Researcher: The binder covers a surface made mostly of β-strands, with a few loops, on a DUF1934 domain-containing protein from Bacillales.

The target is: MSEESIPVHVSMQTQVEQAGEQKRIAVSGYGEVVQKTESTYVTFTEELEDIGDVKTIIKIQSGGLTVLRNGAVSMRQVYTKGEETEGSYETPYAKFQTLAKTEDVKVQWYENSDLLGKLTFVYDLELQGQLAGHYEVEIKIKEEKQ

The starting design, a 77-residue minibinder, is: MSSSGDLEVEVEVEVERDPEEGLAYVYFEVEARKNGEVFPFNFKIIVDEEDLEEFLKLVENPGFLKALYYLFYYPFR

Modelled complex:
Amino acid sequence: MSEESIPVHVSMQTQVEQAGEQKRIAVSGYGEVVQKTESTYVTFTEELEDIGDVKTIIKIQSGGLTVLRNGAVSMRQVYTKGEETEGSYETPYAKFQTLAKTEDVKVQWYENSDLLGKLTFVYDLELQGQLAGHYEVEIKIKEEKQ
Amino acid sequence: MSSSGDLEVEVEVEVERDPEEGLAYVYFEVEARKNGEVFPFNFKIIVDEEDLEEFLKLVENPGFLKALYYLFYYPFR
Repeated sequence: MSEESIPVHVSMQTQVEQAGEQKRIAVSGYGEVVQKTESTYVTFTEELEDIGDVKTIIKIQSGGLTVLRNGAVSMRQVYTKGEETEGSYETPYAKFQTLAKTEDVKVQWYENSDLLGKLTFVYDLELQGQLAGHYEVEIKIKEEKQ
Repeated sequence: MSSSGDLEVEVEVEVERDPEEGLAYVYFEVEARKNGEVFPFNFKIIVDEEDLEEFLKLVENPGFLKALYYLFYYPFR
């Protein structure tokens, strides 16, 4: 049985190691959460500066998560702890094959709190068989009470 | 609302040809700049030699390089 959507604020922090550099990326936005029996869906829209809008859906299940992005770029990537999973990244100019080597996925849900959940995942990403970087992502999902 | 962004990209390209295999290895180093901060990335693409000239036009396209910036630094939000 479907649950009703909950308006949320999503904040994401990513530690990126790439090309000998370490960067911290922080972004946030508004979206919706739908909690179902076996899965939870987080949906939000964001503007990628200079290339356009993207709608992102994060499907959270036991053992992992799937990210689907549509719009100015298109992406599908599964992240499963301890596994290597194939994905794709498509731009108006070219489509790339990706491989996520996921070290860890943690999902925490809270009751009676404005902080509905927290996701953390750690992975290496390959693009066309070449290491693109190492990523440590934290996503906080807070109920929007307005 | 502003229509221009703060993301700028610059690229350096090197090509290694392998005529025995009919392949070219294209190495590009990109410096993306956003709000005064530099986000470097580099990438290798292997193409058939007959496709090299068309591919090189693509890597000079700032829109393509910006989309790659988002892959390398925002592969997941």

How do they meet?

Modeller: The binder's third strand runs beside target K23, while its second helix and C-terminal tail lie against a largely hydrophobic face. All structures and binding outcomes here are computed, and none is measured. Each design is compared with the parent, the best design up to that point.

Researcher: What does K44P/P75Q do, in the third strand and the tail?

Modeller: It is predicted to bind far worse, so the parent stays. Binder K44 has a backbone hydrogen bond to target Q130, and binder P75 rests against target Y135. After the swaps, no reliable pose emerges. Proline may disrupt the strand and glutamine may loosen the tail, but their effects cannot be separated.

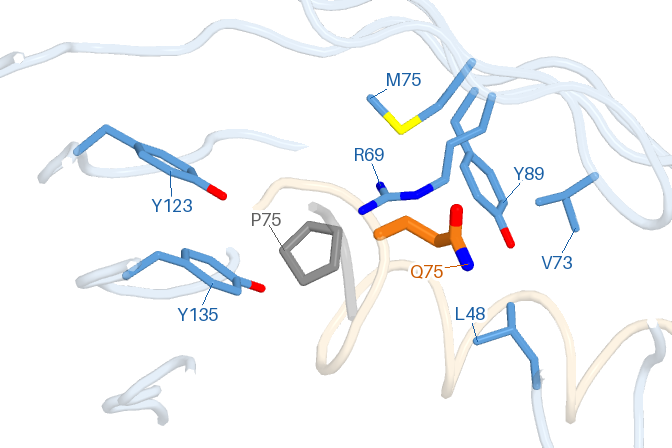
P75Q near target R69, Y89, Y123 and Y135, with the old side chain gray, the new one orange and target residues blue. Throughout, dashed lines are the polar contacts of just the one model drawn; the text counts only contacts that most of the models share.

Researcher: And L71F, in the second helix?

Modeller: This swap is predicted to be beneficial and is carried forward. The leucine touches target Y89 and L127; phenylalanine keeps both and also reaches T98 and L125. The larger ring probably fills this hydrophobic patch more completely.

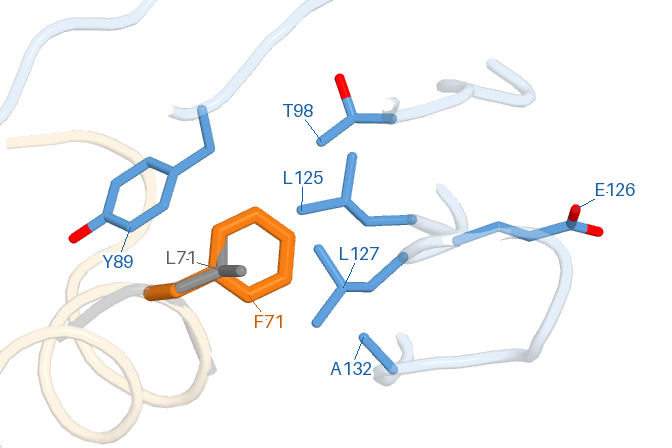
L71F with target Y89, T98, L125 and L127.

Researcher: How does F64E/Y74P fare, in that helix and the tail?

Modeller: It underperforms in silico and is dropped. Binder E64 keeps the phenylalanine's neighbors, target Y93 and F96, and adds a hydrogen bond to T91, but puts a charge among aromatic rings. Binder Y74 lies against target I25 and V27 and bonds to R69 through a backbone hydrogen bond, whereas proline only grazes the surface. Losing either ring could account for the decline.

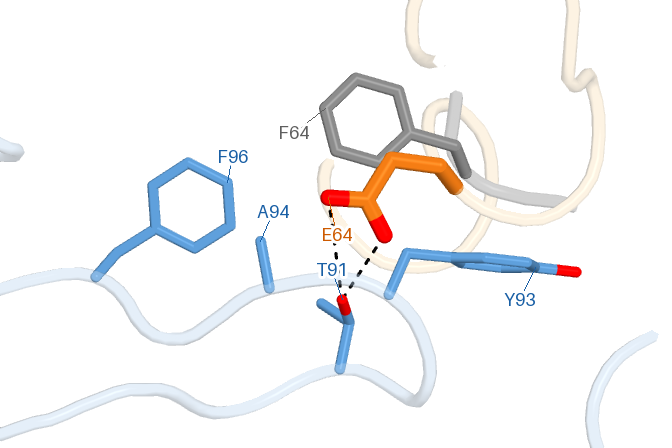
F64E with target T91, Y93, A94 and F96.

Researcher: What about F71V?

Modeller: Valine is far inferior by the score, so F71 stays. It touches target Y89, F96 and L127 but no longer reaches T98 or L125. With phenylalanine also ahead of leucine, the position seems to reward hydrophobic bulk. Valine's branching near the backbone also tends to suit helices poorly.

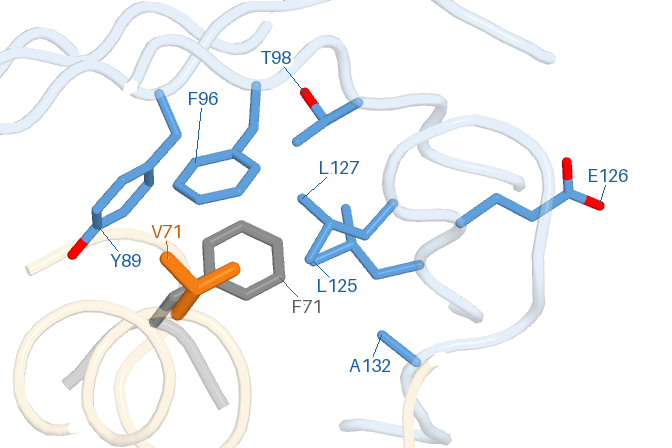
F71V with target Y89, F96, T98, L125 and L127.

Researcher: What comes of F43L/F72V, in the third strand and second helix?

Modeller: The pair is predicted to be neutral and is not kept. Binder position 43 shifts from target Q130 to A132. Binder V72 loses the ring's contacts with target L127 and A132, but retains Q18 and the backbone hydrogen bond to Y135. Those retained contacts, or new ones along the binder's strand, may offset the loss.

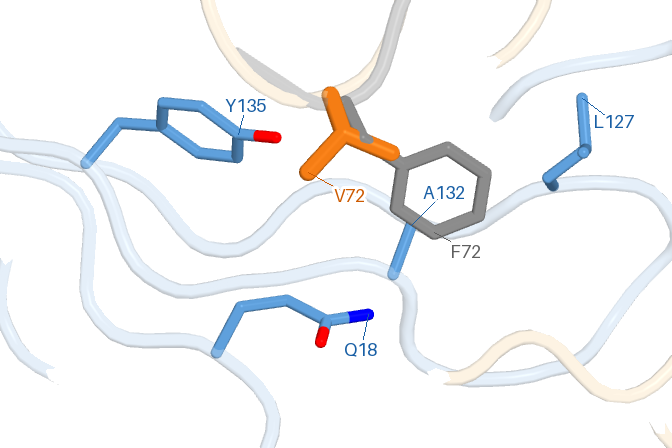
F72V with target Q18, L127, A132 and Y135.

Researcher: And V59A/R77Q, in the first helix and at the C-terminus?

Modeller: This design outperforms the parent in silico and replaces it. Binder position 59 has no consistent target contact before or after. Binder R77 lies by target M12 and V27 and forms a salt bridge with E46. Glutamine instead settles against target L125 and Y135, with backbone hydrogen bonds to Y79 and Y123, while binder Y74 gains a hydrogen bond to target E46. A shorter, uncharged side chain may fit this mostly nonpolar region better, though an indirect effect of V59A remains possible.

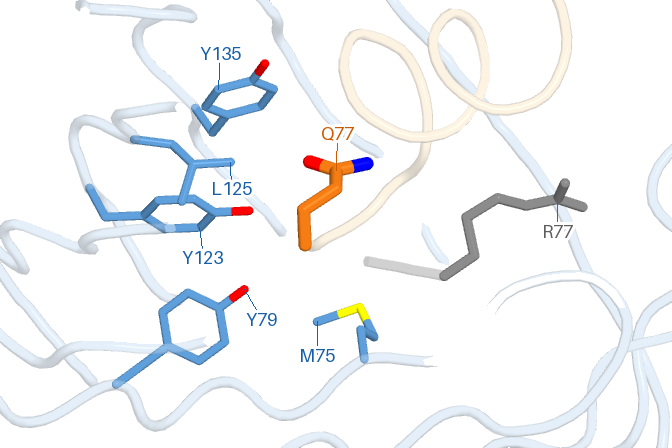
R77Q with target Y79, Y123, L125 and Y135, the old binder laid onto the new pose.

Researcher: What does A67Y do in the second helix?

Modeller: It is level with the parent by the score and is set aside. The alanine touches target T91 and has a backbone hydrogen bond to Y89. Tyrosine keeps these and adds target I51, V73, P92 and Y93. Meanwhile, binder N61 leaves target Y93 and binder Y73 loses a hydrogen bond to target Q18, which may cancel the gain.

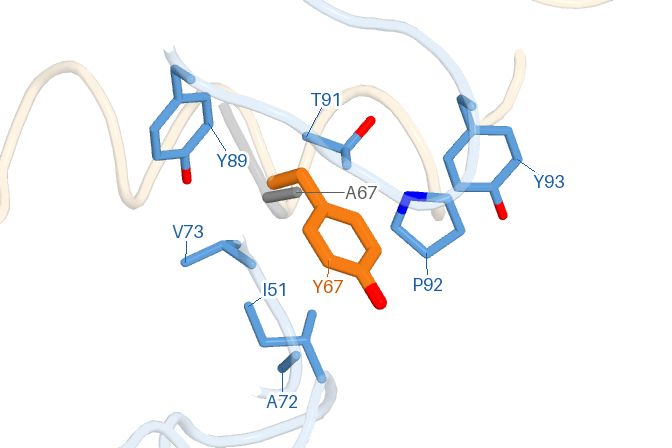
A67Y with target I51, V73, Y89, T91, P92 and Y93.

Researcher: How about K34S/F39E, in the second and third strands?

Modeller: Together they are predicted to be strongly deleterious, and both are discarded. In the parent, binder K34 only brushes target E49, and binder F39 lies against target K23. The variant has no dependable pose. Glutamate might seem a natural partner for lysine, but a ring can cover lysine's hydrocarbon stem and support the binder's own strand. That is a plausible loss, although neither swap is isolated.

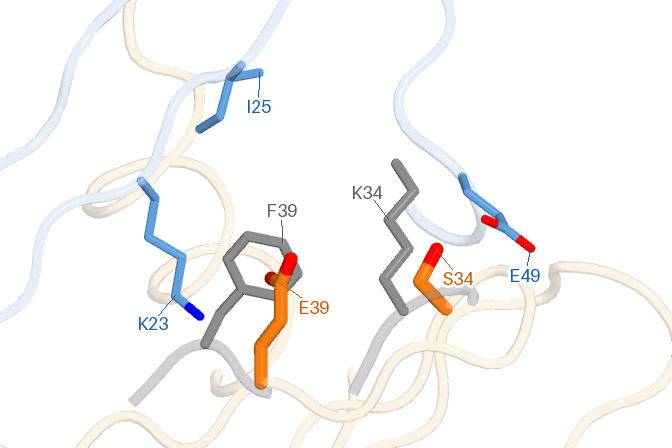
K34S/F39E with target K23, I25 and E49.

Researcher: And D6N/F76L, near the two ends of the chain?

Modeller: Predicted binding is about unchanged, so the parent stands. Binder N6 removes a negative charge beside target E49, but also loses the backbone hydrogen bond to it. Binder F76 sits among target M12, T56, I58, V67, F121, V137 and I139; leucine keeps only V67, F121 and V137. Reduced repulsion and new backbone hydrogen bonds from the tail to target R69 may compensate for the emptier pocket.

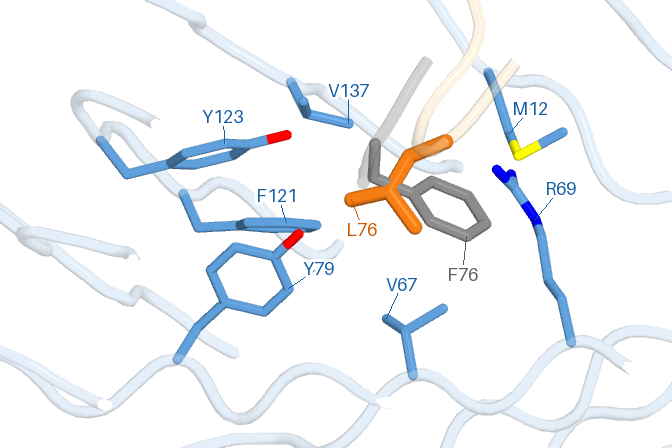
F76L with target M12, V67, F121 and V137.

Researcher: What about F43L alone?

Modeller: It is neutral in silico and is not adopted. The phenylalanine now only skims target L127 and Q130, and leucine rests against L127. Either hydrophobic side chain seems adequate at this edge.

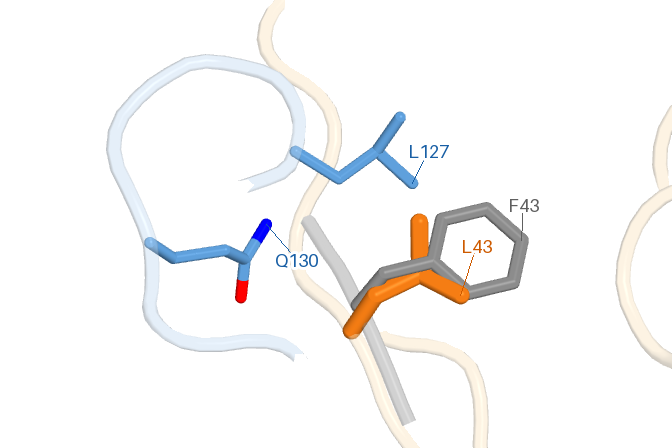
F43L with target L127 and Q130.

Researcher: How does P40T fare, in the third strand?

Modeller: Threonine is predicted to bind worse, so P40 remains. The proline lies against target E21, whereas threonine makes only glancing contact with Q18. Further away, binder P75 loses target M12 and V27 and its backbone hydrogen bond to T14. Proline's rigid ring may help set how the whole binder sits.

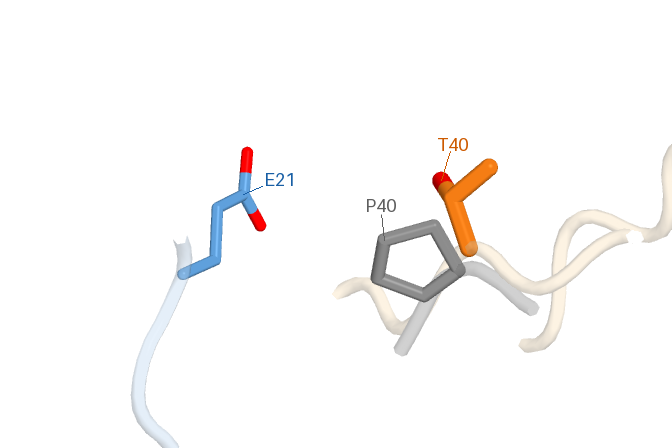
P40T with target E21.

Researcher: And P40Q/Y74L?

Modeller: That design underperforms by a wide margin in silico and is dropped. Binder Q40 scarcely reaches target Q18 and E21. Binder L74 keeps target L48 and R69 but loses V27 and E46, having no hydroxyl to replace the tyrosine's hydrogen bond to that glutamate. The salt bridge from binder E37 to target K23 also disappears. Both swaps may contribute.

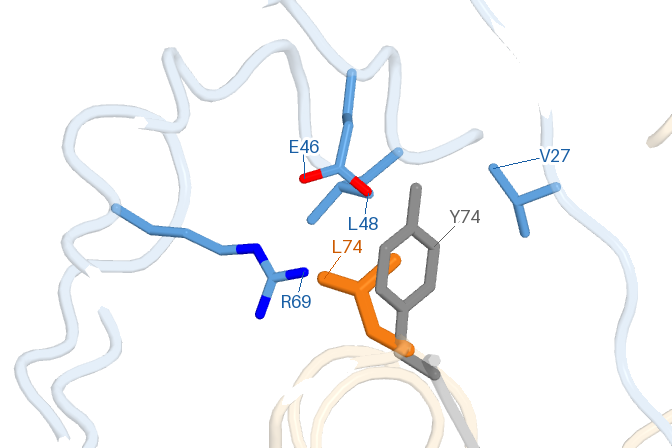
Y74L with target V27, E46, L48 and R69.

Researcher: What happens with P40Y/Y70F, in the third strand and second helix?

Modeller: It is far inferior to the parent by the score and is not retained. Despite its size, binder Y40 hardly meets target Q18 or E21. Binder F70 keeps target L48 and I51 and adds R69, V73 and Y89, but loses the tyrosine's hydrogen bond to the E49 backbone. Binder K66 also loses its salt bridge to target D50. The missing hydroxyl may matter, but so may the missing proline, given P40T.

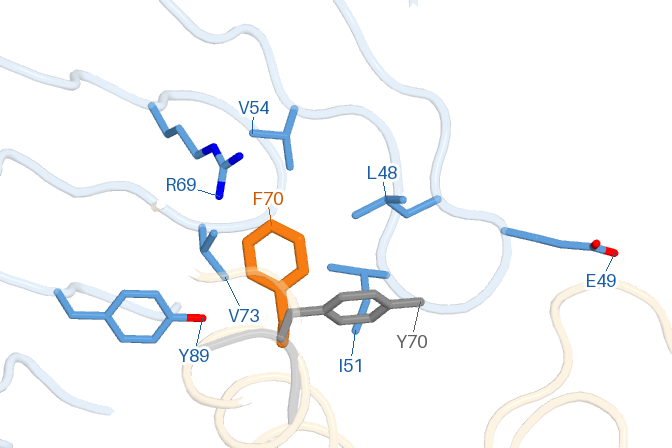
Y70F with target L48, E49, I51, R69, V73 and Y89.

Researcher: What about N42R/A67Y, in the same strand and helix?

Modeller: The combination is predicted to bind better and becomes the parent. Binder N42 is only loosely in touch with target Q18 and A19. Arginine lies against A19, hydrogen-bonds to its backbone and adds a backbone hydrogen bond with Q18. Binder Y67 again spreads across target I51, V73 and T91 through Y93. Since A67Y alone is neutral on the same parent, the gain points to the long, hydrogen-bonding arginine, either by itself or together with the tyrosine.

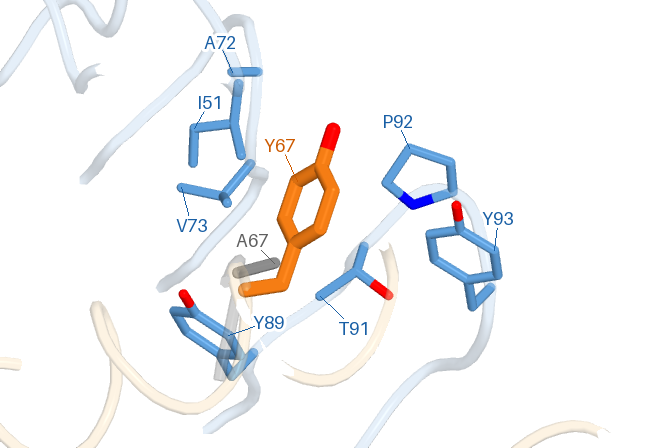
A67Y with target I51, V73, Y89, T91, P92 and Y93.

Researcher: And K34L, in the second strand?

Modeller: The swap is predicted to be neutral and is left out. The lysine makes little contact with target E49, and leucine rests against it. A positive charge appears dispensable here, which casts more suspicion on F39E in the earlier pair, though serine is not leucine and the parent differs.

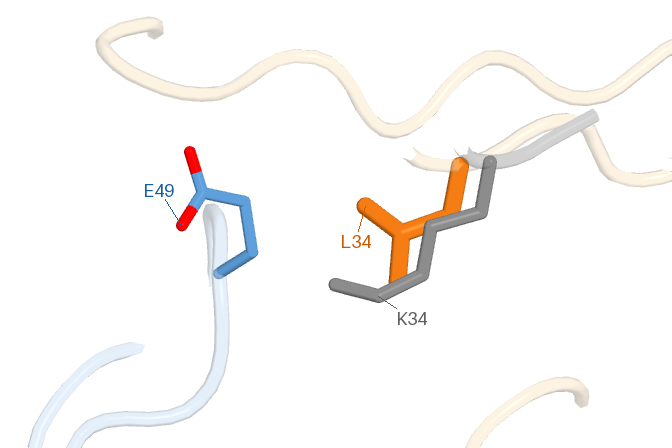
K34L with target E49.

Researcher: What does G63E/F72V do, both in the second helix?

Modeller: It is inferior by the score, and the parent is kept. Binder position 63 only grazes target Y93 as either residue. Binder V72 again gives up target L127 and A132 while retaining Q18 and the backbone bond to Y135, and binder R42 loses its hydrogen bond to target A19. F72V is tolerated alongside F43L in an earlier parent, so the cost could come from G63E or the changed surroundings. The contacts do not settle it.

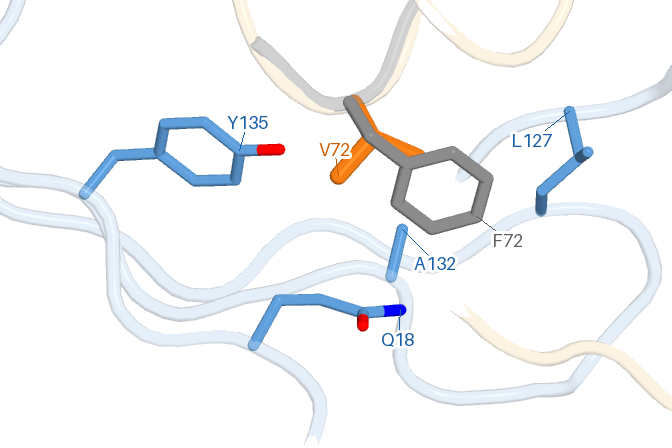
F72V with target Q18, L127, A132 and Y135.

Researcher: Which design is best overall?

Modeller: The one carrying N42R/V59A/A67Y/L71F/R77Q, which is predicted to bind far better than the start and has a confidently modelled interface.

Its sequence is: MSSSGDLEVEVEVEVERDPEEGLAYVYFEVEARKNGEVFPFRFKIIVDEEDLEEFLKLAENPGFLKYLYYFFYYPFQ

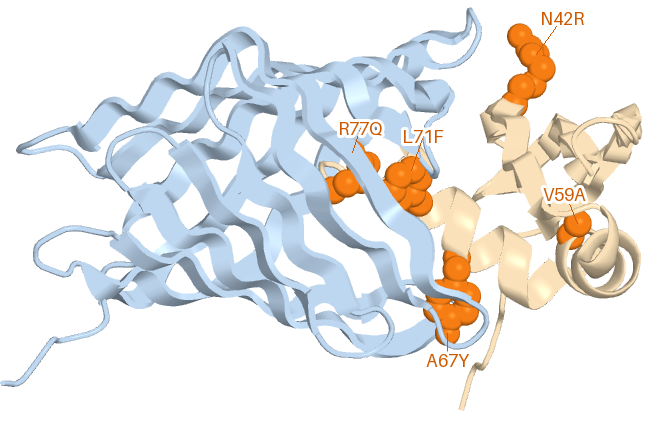
The whole final complex, with the target pale blue, the binder pale orange and side chains that differ from the start as orange spheres.

Researcher: So what does this target want from a binder?

Modeller: The predictions favor a large hydrophobic ring at binder position 71, against target Y89, T98, L125 and L127, and proline at binder position 40, beside target E21. Paired swaps give less certain support for binder R42 by target Q18 and A19, and for uncharged Q77 near target Y123 and Y135. They also suggest keeping the rings of binder F39 and F64, and the tyrosines at 70 and 74, which combine hydrophobic contact with hydrogen bonds to target E49 and E46.

Binder F76 occupies a hydrophobic pocket, though leucine is tolerated there alongside D6N, and positions 34, 43 and 67 each allow some variation. The predictions argue against shrinking residue 71 or replacing P40, and more tentatively against exchanging interface rings for glutamate or introducing proline at 44 or 74. Extra contacts alone do not guarantee better predicted binding, since a gain at one position can come with losses elsewhere.